The starting design is a 65-residue minibinder that lays two helices against its target, Fc gamma receptor IIIa.

Target: MWQLLLPTALLLLVSAGMRTEDLPKAVVFLEPQWYRVLEKDSVTLKCQGAYSPEDNSTQWFHNESLISSQASSYFIDAATVDDSGEYRCQTNLSTLSDPVQLEVHIVPLN

Starting design: QERGESGEELRRRREIRESWARSPEVQAYQRKQRRRQLDALLERMGPAAARLLRPHFFHSFFYQP

Structure prediction before any mutation:
Amino acid sequence: MWQLLLPTALLLLVSAGMRTEDLPKAVVFLEPQWYRVLEKDSVTLKCQGAYSPEDNSTQWFHNESLISSQASSYFIDAATVDDSGEYRCQTNLSTLSDPVQLEVHIVPLN
Amino acid sequence: QERGESGEELRRRREIRESWARSPEVQAYQRKQRRRQLDALLERMGPAAARLLRPHFFHSFFYQP
């Protein structure tokens, strides 16, 4: 019962809710879901937003500066202190997200 | 690389991650992220769908045994 109702409802709502006069905000979230990471650890930022068929790019911002990546997931393979700060994303059919903080911490050398 | 530095560094890293995991801040952060994800989903569905997925309806819908 639930499996059939949920996918069907989501499909119908997506079709009806994609009107341009009521665009939702995009959402950034971290994976893993914690804002503190150690230097050299990896972290992924994901942008949850709506895309048009003709423009599936994502705009990423780090501390108000545009990042060159246009993928819906921004992968940081080995975090550095310079990766710290606030991230936002925007898509063609979503407005600019609220900021998400990332803090990269240095592990003391032995 | 089997130096004591490697083992000590791994222990230090583990201790830091465990210290963060014990923080009440981690649970609060994760709850906030789940709320943001849910709010974004409801916003894309429109007002009528948001009423159907309010916490009472949402809880009953997703927590059937």

On the binder's first helix, Arg12, Arg13, Ile16 and Arg17 gather around target Leu38 and Val107, with Arg13 and Arg17 forming salt bridges to target Asp41. Binder Trp20 lies across the neighbouring strands. The second helix runs from target Trp34 and Tyr35 past Phe29 and Val27 to Pro24. All structures and effects on binding here are a prediction model's presumably sensible estimates, not measurements.

Each round makes one replacement in the baseline, the best binder so far. What does Arg17→Phe do in the first helix?

Result: Predicted affinity falls sharply, and the baseline stays. Arginine rests on target Leu38 and pairs with Asp41. Phenylalanine offers that acid no polar partner, which may matter, but this variant cannot be placed reliably on the target, so there are no new contacts to compare.

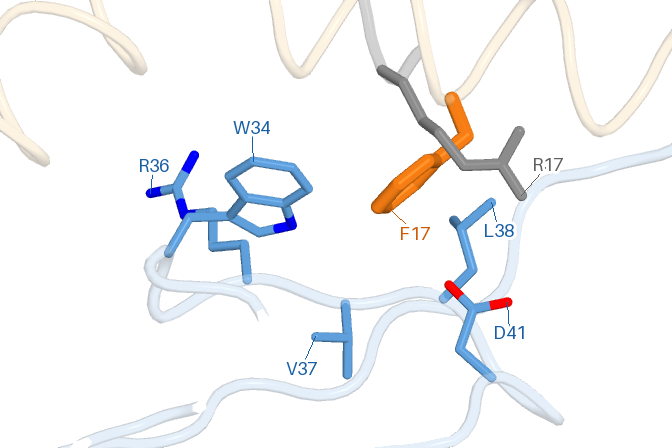
Arg17→Phe, with the old side chain gray, the new one orange, and target residues including Leu38 and Asp41 blue. Dashes in these pictures mark polar contacts in a single prediction; the discussion ignores those that don't recur across predictions.

How does Arg36→Trp fare in the binder's second helix?

Result: Predicted binding is about the same, so arginine stays. In a shifted pose, tryptophan keeps the contact with target Val27 and reaches Asp98, but gives up a hydrogen bond to the Val28 backbone.

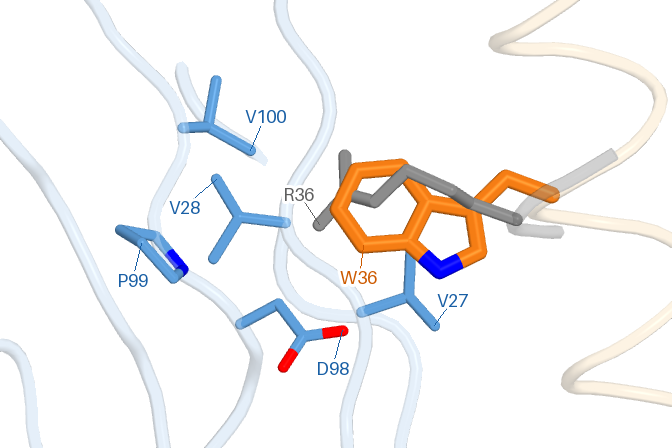
Arg36→Trp beside target Val27, Val28 and Asp98.

What follows from Tyr29→Ser, which removes a ring from the same helix?

Result: Predicted affinity holds level, and the baseline is unchanged. Tyrosine touches target Gln33, Trp34 and Tyr35, while serine reaches only Tyr35. The binder shifts, losing some contacts elsewhere, but its Gln30 meets target Trp34 and its Gln33 bonds to the backbone of target Leu30, perhaps compensating.

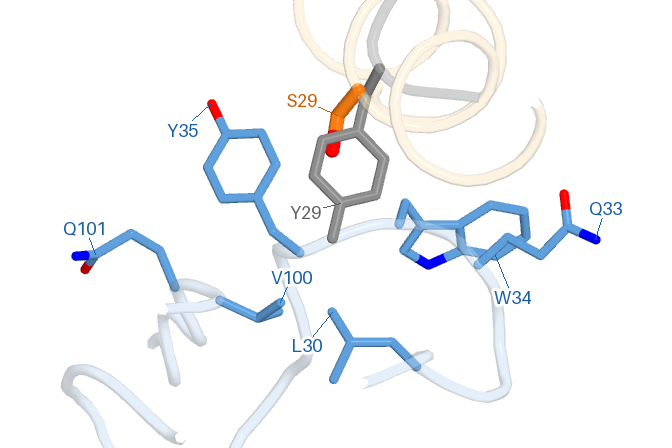
Tyr29→Ser with target Leu30, Gln33, Trp34 and Tyr35.

Farther along that helix, what comes of Arg44→Met?

Result: Predicted affinity rises, and Met44 enters the baseline. Arginine lies against target Pro24, whereas methionine settles against Gly49. A flexible, uncharged side chain may fit better over the backbone that glycine leaves exposed.

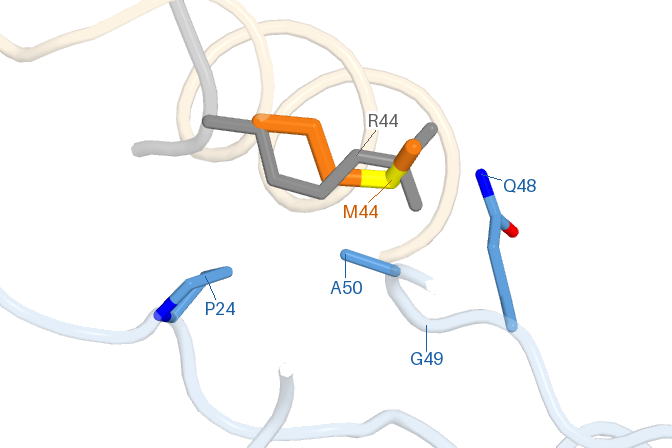
Arg44→Met near target Pro24, Gln48 and Gly49.

What happens when Gln30→Ala shortens a side chain on the second helix?

Result: Predicted binding is weaker, so glutamine stays. Both residues touch target Gln33, but the pose moves. Binder Trp20 and Glu25 lose target Trp34, and binder Tyr29 loses target Gln33, while Glu25 gains a salt bridge to target Arg36. Glutamine's length or polar tip may help seat the helix.

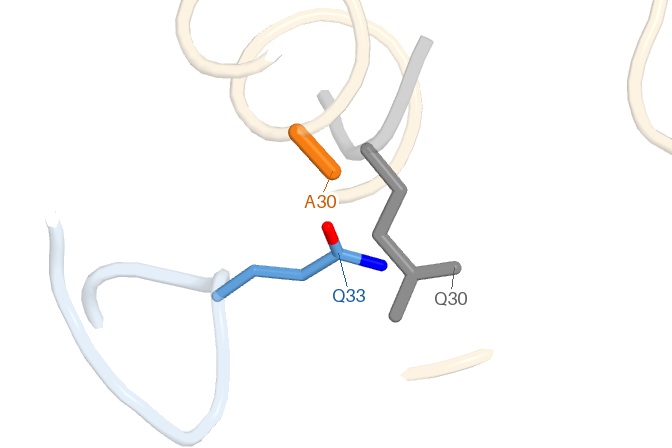
Gln30→Ala beside target Gln33.

Does Gln37→Ile, two turns along, make a difference?

Result: There is little change in predicted affinity, and the replacement is not kept. Either side chain lies against target Phe29. A salt bridge appears elsewhere, between binder Glu5 and target Lys40, without evident net benefit.

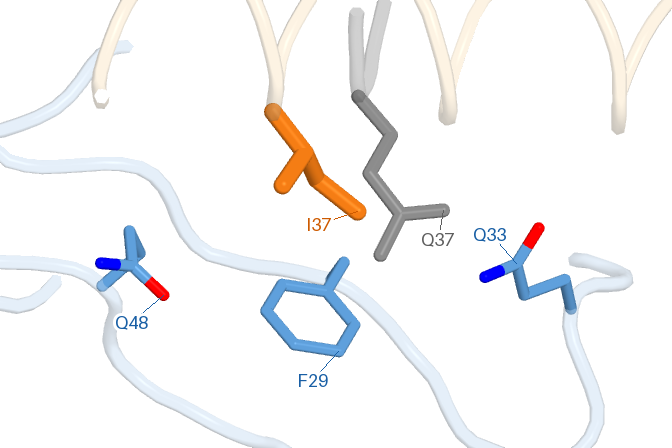
Gln37→Ile with target Phe29, Gln33 and Gln48.

Back at binder position 36, what about Arg36→Gln?

Result: The predicted effect is neutral, and arginine remains. The hydrogen bond to the backbone of target Val28 disappears, and glutamine finds no lasting partner. The binder shifts and sheds the same contacts with target Gln33 and Trp34 as with Gln30→Ala, so those losses alone probably do not explain that earlier decline.

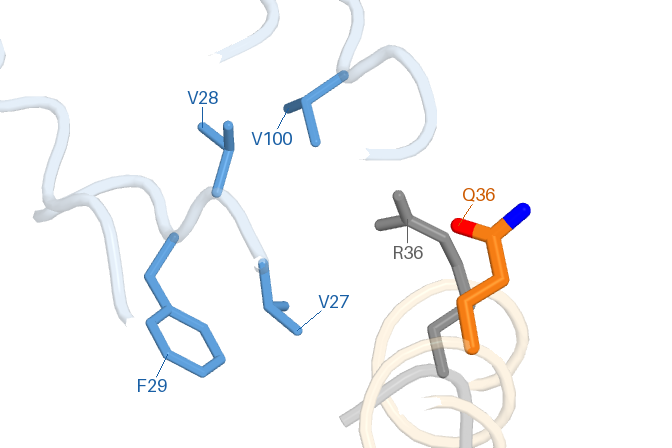
Arg36→Gln near target Val27, Val28 and Phe29.

What does a positive charge do in the second helix, with Tyr29→Lys?

Result: Predicted binding is much stronger, and Lys29 joins Met44 in the baseline. Lysine keeps the contact with target Tyr35, leaves Gln33 and Trp34, and forms a salt bridge with Glu103. The binder resettles: its Val26 now meets target Tyr35 and Arg36, and its Gln30 takes over target Trp34 from binder Trp20, Glu25 and Val26. This round alone cannot separate the new charge pair from the new seating.

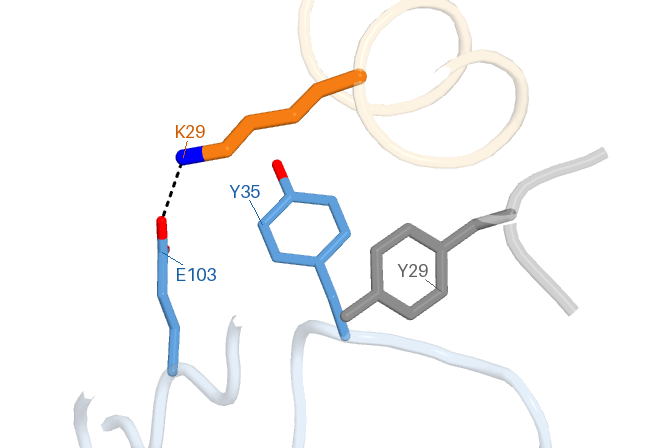
Tyr29→Lys with target Tyr35 and Glu103, the old binder superimposed on the new pose.

How does this baseline respond to Arg17→Tyr in the first helix?

Result: Predicted affinity is essentially unchanged, so arginine stays. Tyrosine still rests on target Leu38, and it exchanges the salt bridge for hydrogen bonds to Asp41 and the Leu38 backbone. Its hydroxyl, which phenylalanine lacks, may satisfy this polar spot.

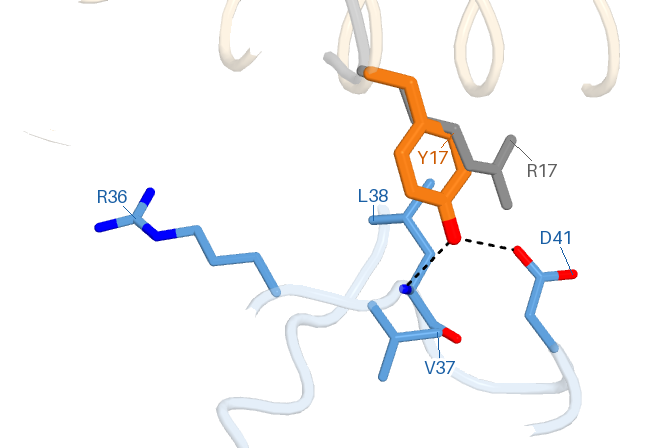
Arg17→Tyr beside target Leu38 and Asp41.

Far down the second helix, what does Arg51→Ala do?

Result: Predicted binding stays much as it is, and so the baseline stands. Arginine only grazes target Leu23, and alanine makes no stable contact, so there seems to be little to lose.

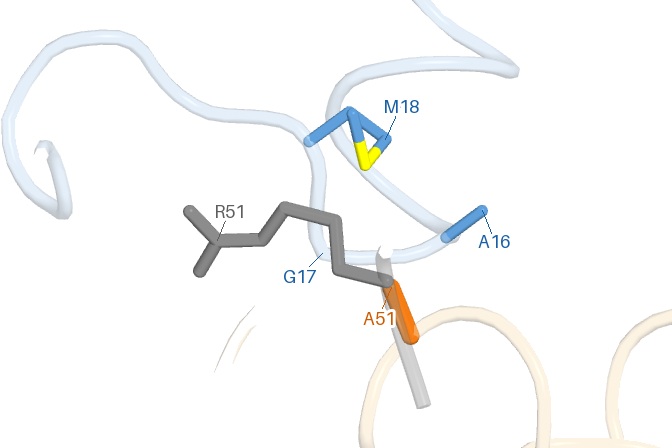
Arg51→Ala with target Ala16, Gly17 and Met18, the old binder overlaid on the new pose.

What if Lys29→Val puts a short, uncharged side chain at binder position 29?

Result: Predicted affinity is about equal, and lysine is retained. With some movement of the pose, valine keeps the contact with target Tyr35 but cannot pair with Glu103. That salt bridge therefore looks dispensable, and the earlier gain may owe more to how the helix sits once tyrosine is gone. Yet serine brings no gain in the starting design, so the contacts leave the explanation incomplete.

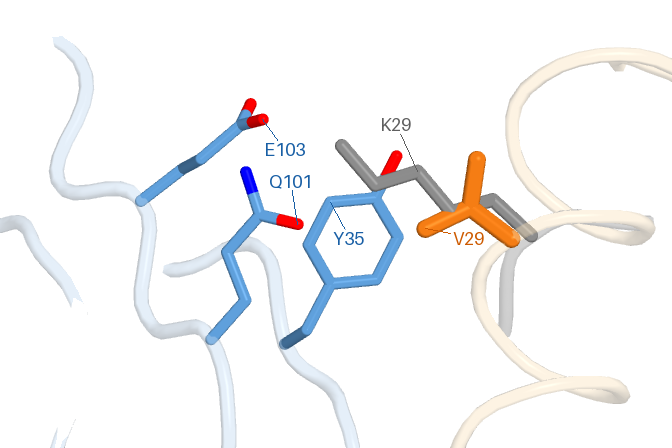
Lys29→Val with target Tyr35, Gln101 and Glu103.

What comes of reversing a charge on the first helix with Arg12→Glu?

Result: The predicted effect is negligible, and the replacement is set aside. In this baseline, arginine merely brushes target Val107, Pro108 and Leu109. Glutamate leans on Val107 in a shifted pose, and none of these target side chains carries a charge to favor either sign.

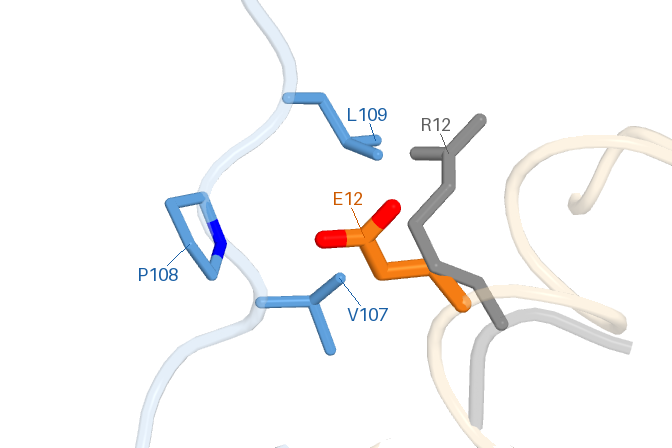
Arg12→Glu near target Val107, Pro108 and Leu109.

Early in the second helix, how does Val26→Thr fare?

Result: Predicted binding is comparable, and valine stays. Valine touches target Tyr35 and Arg36. Threonine, similar in shape, keeps the first contact and makes a hydrogen bond to the target arginine, apparently an even exchange.

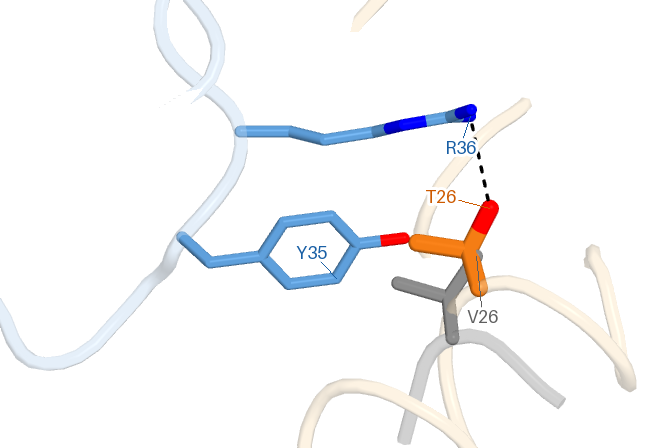
Val26→Thr beside target Tyr35 and Arg36.

And what does Arg17→Glu do, placing an acid in the first helix?

Result: Predicted affinity hardly moves, and the baseline keeps arginine. Glutamate holds on to target Leu38, although the salt bridge gives way to a like charge near Asp41. Binder Arg12 gains packing and a backbone hydrogen bond with target Leu109, which may offset the repulsion. Again, the salt bridge from position 17 appears optional in this baseline.

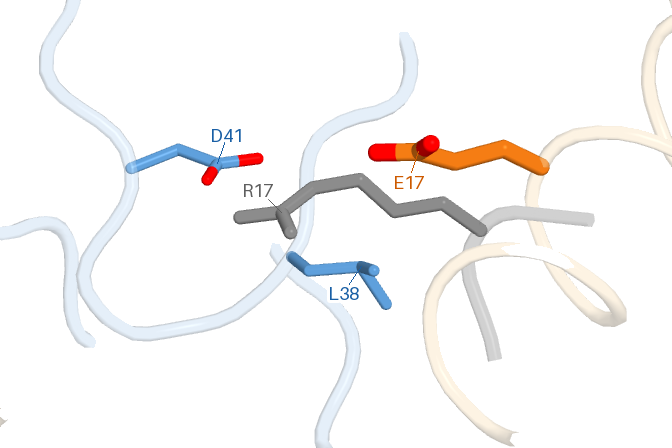
Arg17→Glu beside target Leu38 and Asp41.

Does a large ring late in the second helix, Arg51→Trp, change anything?

Result: Predicted binding is neither clearly stronger nor weaker, so arginine remains. The faint touch on target Leu23 is lost, and tryptophan, like alanine, finds no steady partner. This position seems to lie outside the working interface.

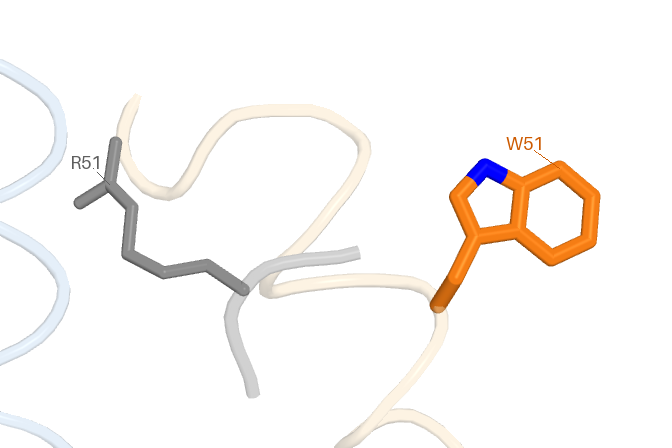
Arg51→Trp, with the old binder overlaid on the new pose and no target residue near enough to draw.

What happens with Leu41→Phe, midway along the second helix?

Result: Predicted affinity stays level, and leucine is kept. Leucine already lies against target Phe29. Phenylalanine also reaches Gln48 as the pose shifts, but the extra surface brings no evident advantage.

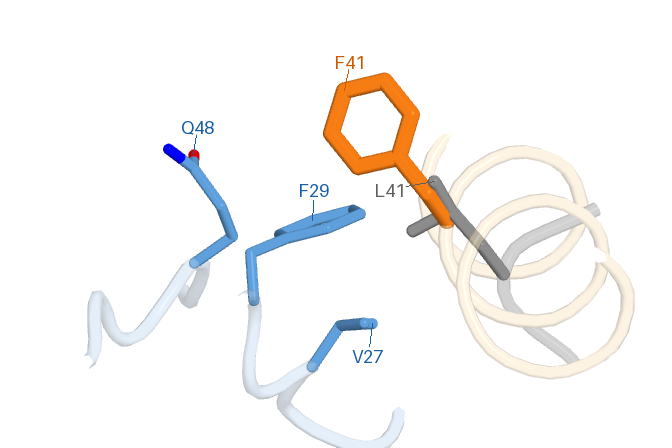
Leu41→Phe with target Val27, Phe29 and Gln48, the old binder superimposed on the new pose.

The best design overall carries Arg44→Met and Tyr29→Lys. Its predicted affinity is far higher than that of the start, and its interface is modelled with confidence.

Final design: QERGESGEELRRRREIRESWARSPEVQAKQRKQRRRQLDALLEMMGPAAARLLRPHFFHSFFYQP

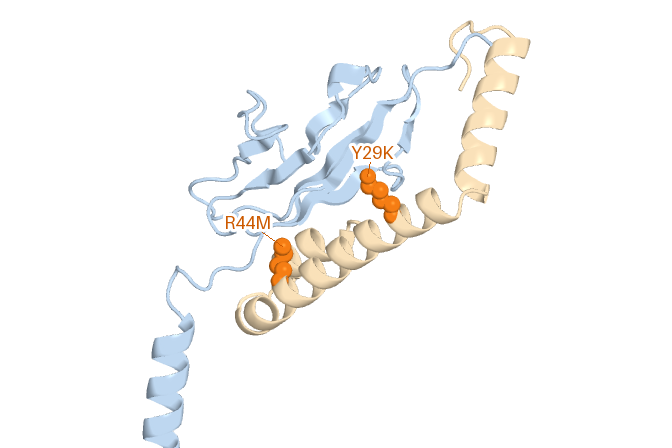
The final complex, with the target pale blue, the binder pale orange, and binder Lys29 and Met44 as orange spheres.

So what does this target want from a binder? On the first helix, the predictions favor a design that covers target Leu38 and Val107 with Arg13 and Ile16, and target Arg36 through Leu38 and His105 with Trp20, though no round tests these three binder residues. Binder position 17, beside target Asp41, accepts arginine, tyrosine or glutamate, all of which combine packing with a polar end.

On the second helix, the predictions favor lysine or valine over tyrosine at position 29, against target Tyr35, and valine or threonine at 26. They favor glutamine at 30, which in the final design bonds to the backbone of target Gln33 and Tyr35, and methionine at 44, which ends up among target Pro24, Ala26, Val27, Gln48 and Gly49. Between them, binder Gln33, Arg34 and Gln37 supply hydrogen bonds, while Ala40 and Leu41 cover target Val27 and Phe29.

The replacements to avoid are alanine at binder position 30 and phenylalanine at 17, although the latter is tried only in the starting design. Those tried at binder positions 12, 36, 37, 41 and 51 leave predicted binding about the same, even where they add a contact.